# Fitting a helical minibinder to a STAS/SEC14 domain

This site on the STAS/SEC14 domain-containing protein from Rhodocyclus poses a problem of mixed chemistry. Its helices and a neighboring loop display tryptophans and other nonpolar side chains alongside charged ones, so a binder has to cover greasy surface without burying a charge unpaired. Nothing here has been made or assayed: all structures and binding effects are computed.

Target sequence: MILTDRQPHRVEVTVLGEFELADFKQFETLFDEVLAGDAPVDLYFDLRGMAGFTVDVAWEEVVFSRQHGKDFRRIAVIAEHRWEAWAVWLTKLSAQAELRVFADEEGARGWLAGAL

Starting binder, 87 residues: NEEEEAEEVIEQLERLRREAEEIFDTGDDEESLQALQAILKKFLKIAFRYEDKNGGKISKEMADFIRRTFRKVMSYIFRLFRRLERQ

Backbone model:
Amino acid sequence: MILTDRQPHRVEVTVLGEFELADFKQFETLFDEVLAGDAPVDLYFDLRGMAGFTVDVAWEEVVFSRQHGKDFRRIAVIAEHRWEAWAVWLTKLSAQAELRVFADEEGARGWLAGAL
Amino acid sequence: NEEEEAEEVIEQLERLRREAEEIFDTGDDEESLQALQAILKKFLKIAFRYEDKNGGKISKEMADFIRRTFRKVMSYIFRLFRRLERQ
């Protein structure tokens, strides 16, 4: 399950439990709407509540990141555990954007705002 | 030619899958995980180069092979992660 929030030039996602294919499609729809209005787009992912994700989501993430390779500016990921940080690493393999991992919201939002 | 190129890509990706299996079978540390991650990077480079050469249009059979083989490599990575987490 995901919680989403639209900001100017930014899509914010919080993952709760399993990150499933339907959740990824929900994210994609929101990303396309934000991109149509304001490019490039920043991404904010809070993975601290993620229990896991499927291999199907991993493949779709890779395809999506390749399709939108020039549409990202910064991708901020919040992860506290090595296992969750590994899931973030998969995103870094496929994205051409600047990607950083943070321990909390304050660091992530500060970096996306360009203050750090 | 297209048939020969497709067969070469199949062989390269299957070789990478077998290398990943070998690393998973014996891996017990971060170095092994990094090796699996490097294999996935090579896999994607080969797959995307092939797709680009064919104008983004590849056969259904080839697309299915790439996805299934990707799933196998990713499964090794997930399973190694879980093994390391329990240490």
């Amino acid at each position: 399950m995901i919680l989403t929030d639209r900001q100017p030039h930014r899509v914010e996602v919080t993952v709760l439990g399993e990150f499933e294919l339907a959740d990824f499609k929900q994210f994609e729809t929101l990303f396309d709407e934000v991109l149509a209005g304001d490019a490039p787009v920043d991404l904010y992912f809070d993975l601290r509540g993620m229990a896991g994700f499927t291999v199907d989501v991993a493949w779709e993430e890779v395809v999506f990141s390749r399709q939108h390779g020039k549409d990202f500016r910064r991708i901020a990921v919040i992860a506290e555990h090595r296992w969750e940080a590994w899931a973030v690493w998969l995103t870094k393999l496929s994205a051409q954007a600047e990607l950083r991992v943070f321990a909390d919201e304050e660091g992530a939002r500060g970096w996306l705002a360009g203050a750090l | 030619n297209e048939e020969e190129e497709a067969e070469e890509v199949i062989e390269q990706l299957e070789r990478l899958r077998r290398e990943a299996e070998e690393i998973f079978d014996t891996g017990d540390d971060e170095e092994s995980l990094q090796a699996l991650q490097a294999i996935l990077k090579k896999f994607l480079k080969i797959a995307f180069r092939y797709e680009d050469k064919n104008g983004g249009k590849i056969s259904k059979e080839m697309a299915d092979f790439i996805r299934r083989t990707f799933r196998k490599v990713m499964s090794y990575i997930f399973r190694l992660f879980r093994r390391l987490e329990r240490q």

The binder meets the target with its second and third helices. Each design mutates the baseline, meaning the best binder so far, and is compared with it. Target residues are labeled as such, and all others belong to the binder.

## R67->V + F78->V

In helix 3, R67 rests on target W59, while F78 spans target F53, T54, V55 and W86. With valine at both positions, predicted affinity decreases, and the baseline stands. V67 still meets target W59, but V78 reaches only target F53. Lost coverage is a plausible cause, though the mutations are not separated.

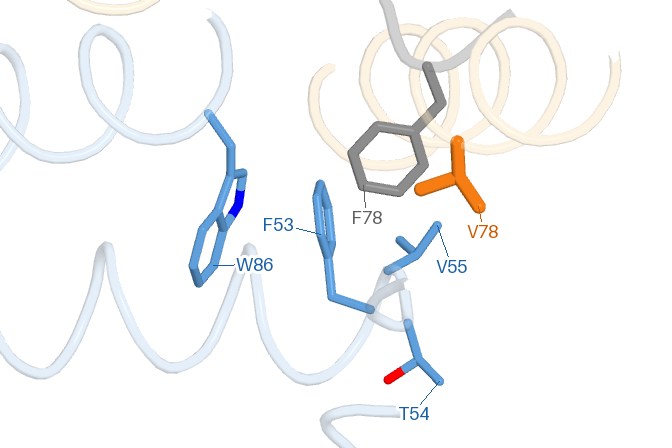
F78->V beside target F53, T54, V55 and W86, with the old side chain gray, the new one orange and target residues blue. These views use one predicted model apiece and draw its polar contacts as dashes; some don't hold up in repeat predictions, and the text doesn't count them.

## K41->E

K41 in helix 2 lies against target L93. Reversing its charge is computed to be favorable, and E41 enters the baseline. The glutamate keeps that contact and adds packing and a hydrogen bond with target W89. A carboxylate can accept a bond from an indole NH, as a lysine side chain cannot, and removing positive charge near target K92 may also help.

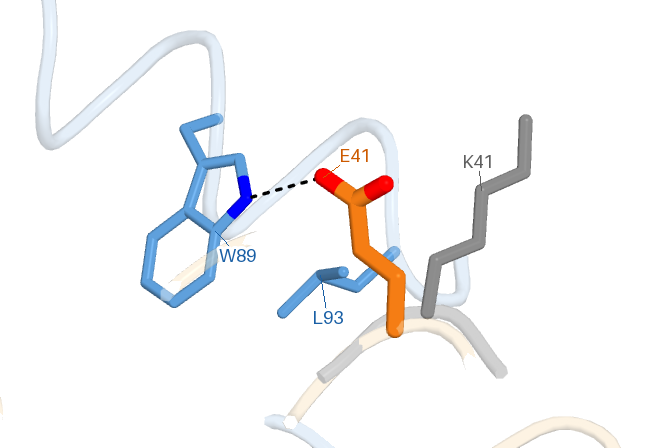
K41->E with target W89 and L93.

## E41->W + L44->I + F81->W

E41 touches target W89 and L93, L44 also meets target L93, and F81 in helix 3 sits on target W86. Introducing two tryptophans and an isoleucine is predicted to be severely damaging, so the baseline is kept. No reliable bound arrangement emerges. The larger rings may crowd the interface, but there are no contacts to confirm this.

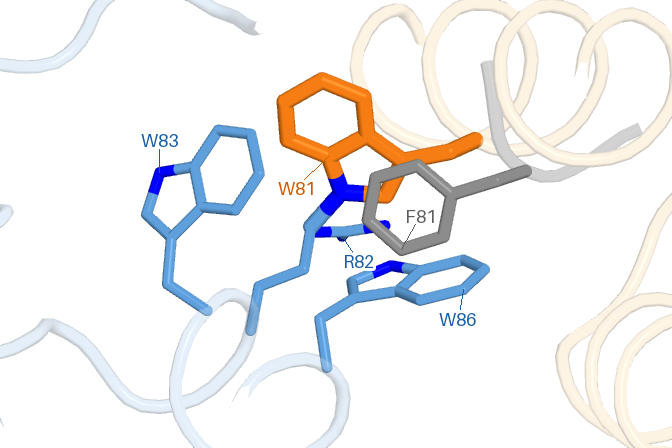
F81->W with target R82, W83 and W86.

## E41->R + E51->D

Two helix 2 glutamates change: E41, hydrogen-bonded to target W89, and E51, paired with target R66. Predicted affinity drops sharply, and neither mutation is kept. D51 preserves the salt bridge, whereas R41 retains only target L93. Positive charge returning to position 41 is a likely contributor, although the shorter acid may share the blame.

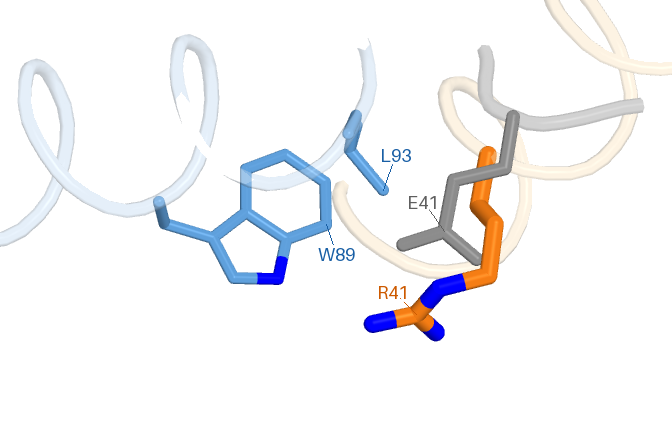
E41->R next to target W89 and L93.

## R71->K

R71 in helix 3 contacts target V55 and forms a salt bridge with target D56. Lysine here is predicted to be advantageous and joins the baseline. It holds the salt bridge while lying against target D56 and W59. Its slimmer tip may fit beside the indole more easily than a broad guanidinium group.

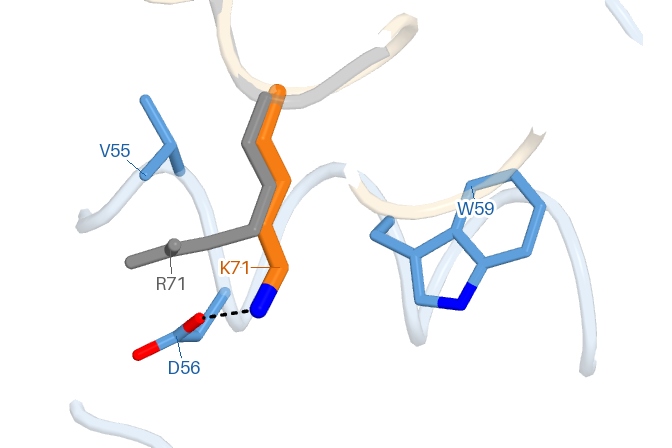
R71->K among target V55, D56 and W59.

## F70->K

The ring of F70 in helix 3 nestles against target A58, W59 and V62. Replacing it with lysine is computed to be highly unfavorable, and phenylalanine stays. The variant cannot be placed on the target with confidence. It probably suffers twice, by losing aromatic packing and by bringing a charge into a nonpolar patch.

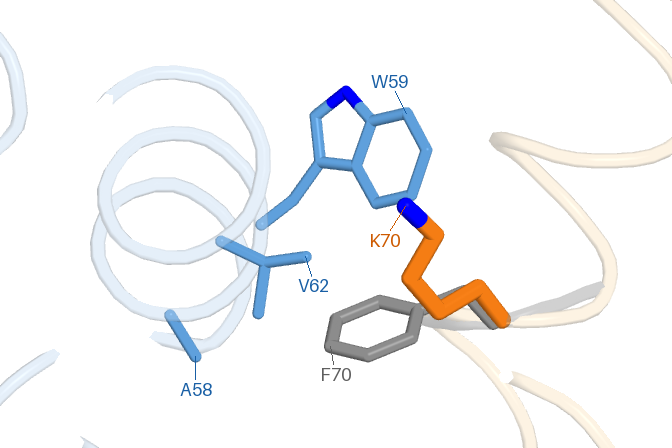
F70->K, overlaid on the earlier design's pose, with target A58, W59 and V62.

## L44->V + F48->Y + E51->D

Along helix 2, L44 meets target L93, F48 covers target V62, R66 and S94, and E51 pairs with target R66. Mutating all three greatly decreases predicted affinity, and the design is dropped. Only the contact with target S94 disappears, which hardly explains so large an effect.

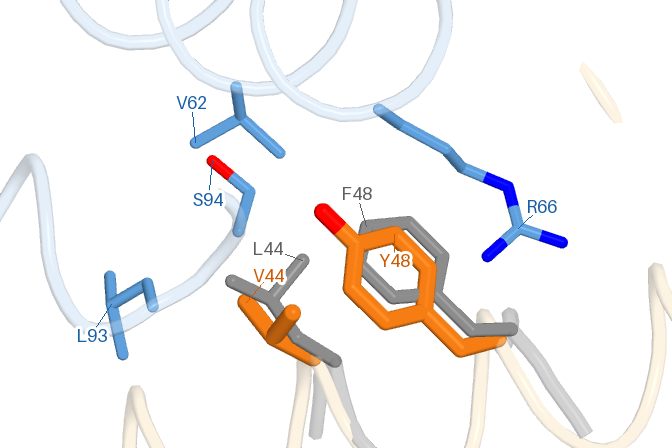
F48->Y and L44->V with target V62, R66, L93 and S94.

## E41->W + D52->Q

This design replaces E41, which engages target W89 and L93, and D52, a second salt-bridge partner of target R66. The pair is computed to be unfavorable and is not retained. W41 lies against target K92 instead, and neutral Q52 only grazes target R66. Losing either the hydrogen bond or the ion pair could be responsible.

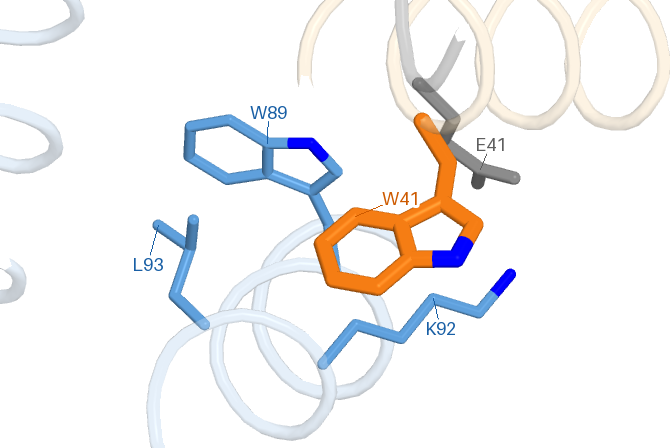
E41->W near target W89, K92 and L93.

## S75->K + F78->W + E85->D

In helix 3, S75 brushes target V55, F78 covers target F53 through V55 and W86, and E85 pairs with target R82. Predicted affinity decreases with these mutations, leaving the baseline unchanged. K75 remains marginal, W78 contacts target F53 and W83, and D85 loses the salt bridge. M74 picks up target F53, apparently too little to offset the shifted ring and shortened acid.

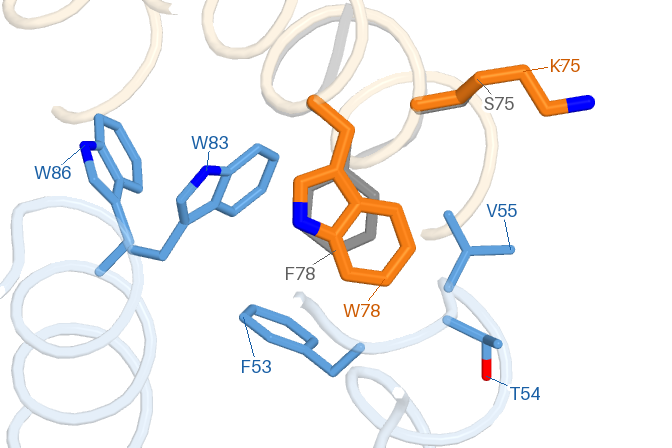
F78->W and S75->K with target F53, T54, V55, W83 and W86.

## V73->I

V73 in helix 3 has no lasting contact with the target. Isoleucine is predicted to be tolerated without clear benefit, so valine remains. The extra carbon finds no partner on the target, which probably explains the flat result.

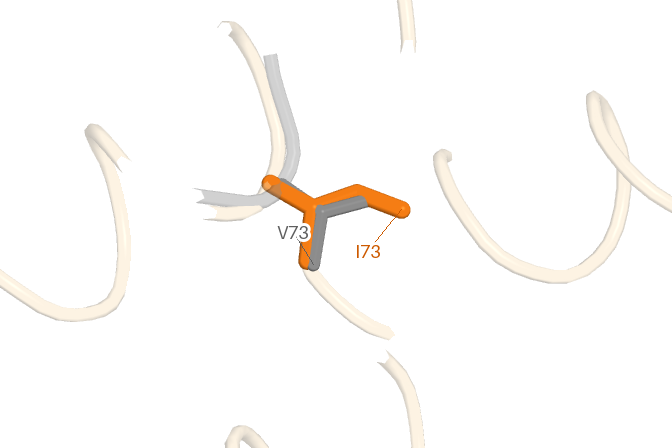
V73->I, with no target residue near enough to draw.

## F48->W + K72->Q + F78->L

F48 lies on target V62, R66 and S94, K72 has no stable target partner, and F78 covers target F53 through V55 and W86. Together the mutations increase predicted affinity, and all three enter the baseline. W48 trades target S94 for W59, L78 keeps target F53 and W86, and Q72 stays uninvolved. Elsewhere, binder R82 gains a salt bridge to target E18. More aromatic surface at 48 and less bulk at 78 may seat the helices better, but no single mutation can be credited.

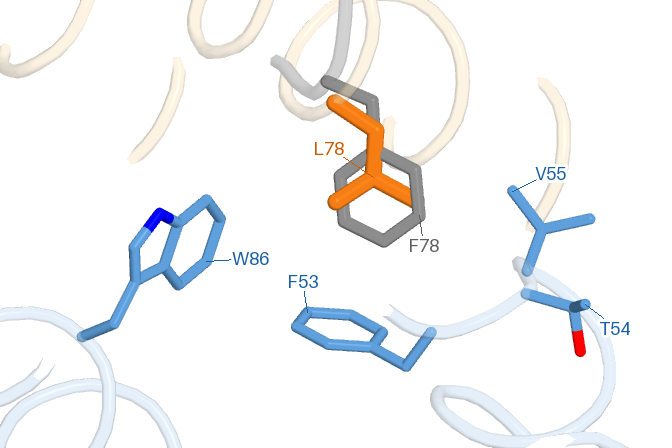
F78->L beside target F53, T54, V55 and W86.

## F81->V

F81 now touches target R82, W83 and W86. Shrinking it to valine leaves predicted affinity about level, and the baseline keeps F81. V81 meets only target W86, and the bridge from binder R82 to target E18 disappears. The contacts do not explain why these losses cost so little.

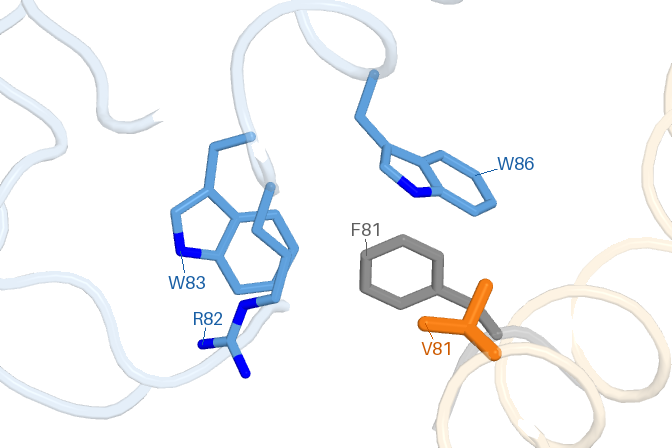
F81->V with target R82, W83 and W86.

## E51->P + F81->I + L84->A

E51 pairs with target R66, F81 rests on target R82, W83 and W86, and L84 has no consistent target contact. The combination is predicted to be damaging and is discarded. P51 loses the salt bridge, I81 keeps both tryptophans, A84 skims target R82, and L78 parts from target W86. Since valine is tolerated at 81, suspicion falls on proline, which removes a charge and can distort a helix.

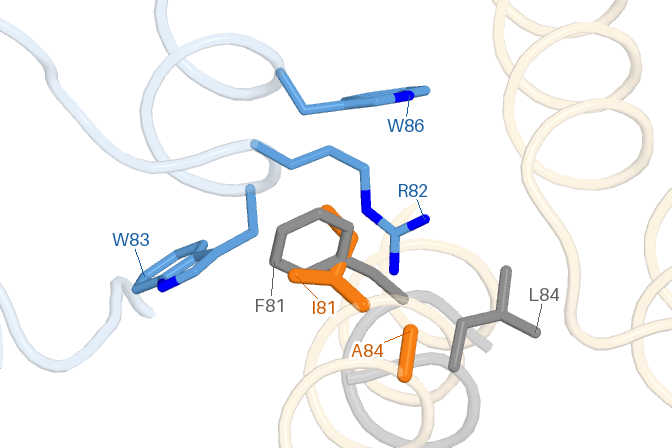
F81->I and L84->A near target R82, W83 and W86.

## E5->D

E5 sits in helix 1, outside the interface. Shortening it to aspartate is computed to be neutral, and the mutation is not adopted. D5 keeps the charge and likewise makes no persistent target contact, so the interface is presumably undisturbed.

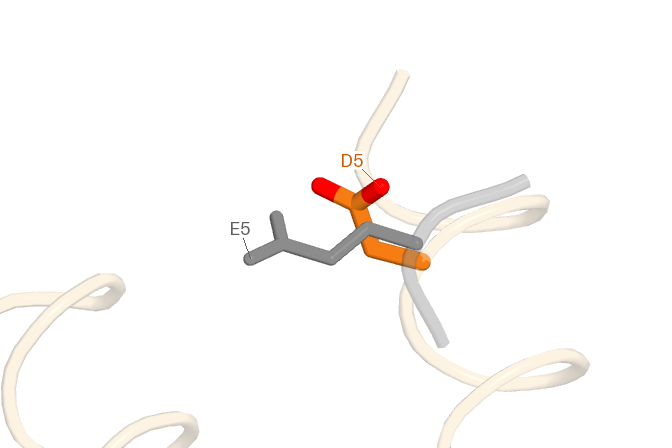
E5->D, with no target residue close enough to show.

## R49->E + R82->K

R49 in helix 2 has no regular target partner, while binder R82 in helix 3 pairs with target E18. Predicted affinity hardly changes on mutating them, and both arginines stay. Neither new side chain engages the target, suggesting that this salt bridge contributes little.

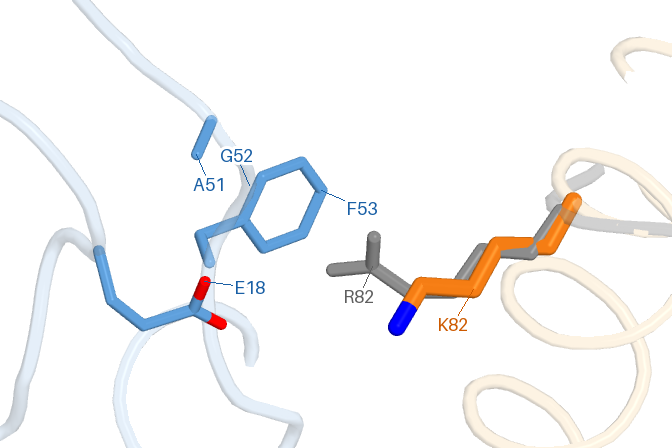
Binder R82->K with target E18, A51, G52 and F53.

## K71->P

K71 lies along target V55, D56 and W59, its charge paired with the aspartate. Proline causes a steep decrease in predicted affinity, so lysine is retained. P71 touches only target V55. Besides losing the salt bridge and indole contact, it lacks a backbone NH and probably disrupts helix 3.

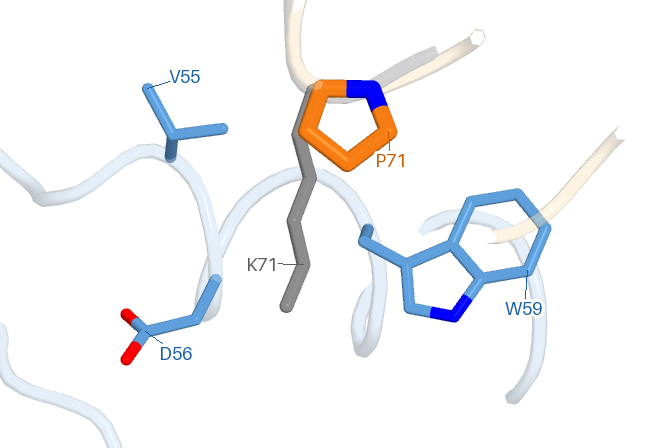
K71->P among target V55, D56 and W59.

## Q37->F + E41->M

In helix 2, Q37 leans on target W89, while E41 hydrogen-bonds to that residue and touches target L93. Making both nonpolar is predicted to be advantageous, and this design becomes the baseline. F37 contacts target A85, W86 and W89, with a backbone hydrogen bond to the last, and M41 stretches over target W89, K92 and L93.

Neighbors adjust too: L33 gains target A85, L44 switches from target L93 to W89, W48 switches from target W59 to L93, and I77 leaves target W86. Broader nonpolar coverage around target W89 seems to outweigh the lost glutamate hydrogen bond, though each mutation's share is unknown.

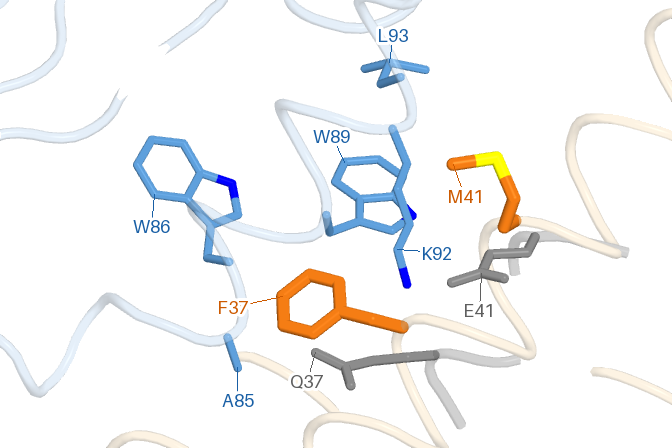
Q37->F and E41->M with target A85, W86, W89, K92 and L93.

## F37->Q + K71->R + L78->F

Three starting residues return, replacing F37 on target A85, W86 and W89, K71 on target V55, D56 and W59, and L78 on target F53 through V55. The reversion is computed to be strongly unfavorable, and the baseline holds. Q37 keeps only target W89, R71 loses target W59, and the recent gains at L33, L44 and W48 vanish. F78 and I77 reach target W86 and W48 regains target W59, but this apparently cannot make up for the losses.

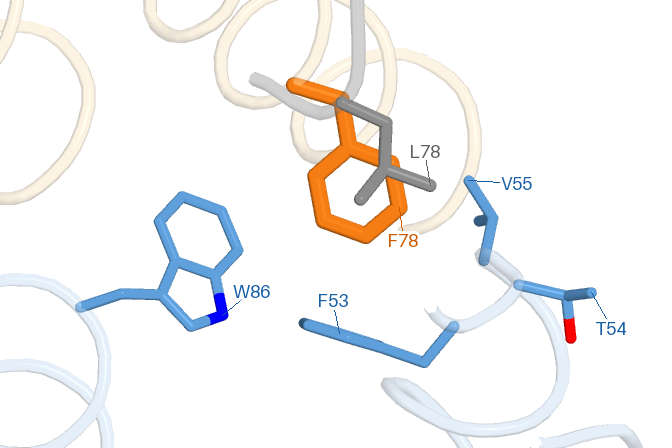
L78->F beside target F53, T54, V55 and W86.

## Q37->F + K41->M + F48->W + R71->K + K72->Q + F78->L

The best design carries these six mutations relative to the start. Its predicted affinity is much higher, and its interface is modeled with confidence.

Final binder: NEEEEAEEVIEQLERLRREAEEIFDTGDDEESLQALFAILMKFLKIAWRYEDKNGGKISKEMADFIRRTFKQVMSYILRLFRRLERQ

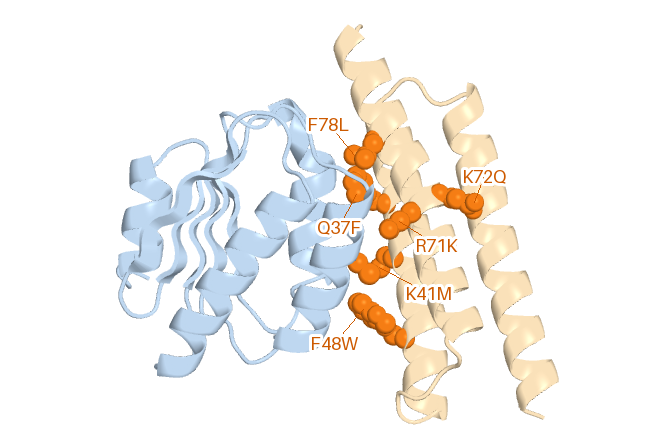
The whole final complex, with the target pale blue, the binder pale orange and side chains that differ from the start as orange spheres.

## What this target wants from a binder

The predictions favor a broad nonpolar face across two helices. On helix 2, aromatic F37 and flexible M41, supported by L40 and L44, cover target W89 and its neighbors, while W48 lies against target R66 and L93. On helix 3, they favor an aromatic ring at 70 against target A58, W59 and V62, with M74 and L78 over target F53 and V55. The preferences at 37, 48 and 78, and for methionine at 41, rest on combined mutations.

Around this face, the favored designs pair charges: lysine rather than arginine at 71 for target D56, E51 and D52 for target R66, and E85 for target R82. Position 81 tolerates a smaller nonpolar residue, and the bridge to target E18 appears dispensable.

The predictions argue most directly against lysine at 70 and proline at 71, and they also disfavor positive charge at 41. With less certainty, they discourage tryptophan at 41, valine or tryptophan at 78, beta-branched residues at 44, and shortening or removing the acids that face the target's arginines.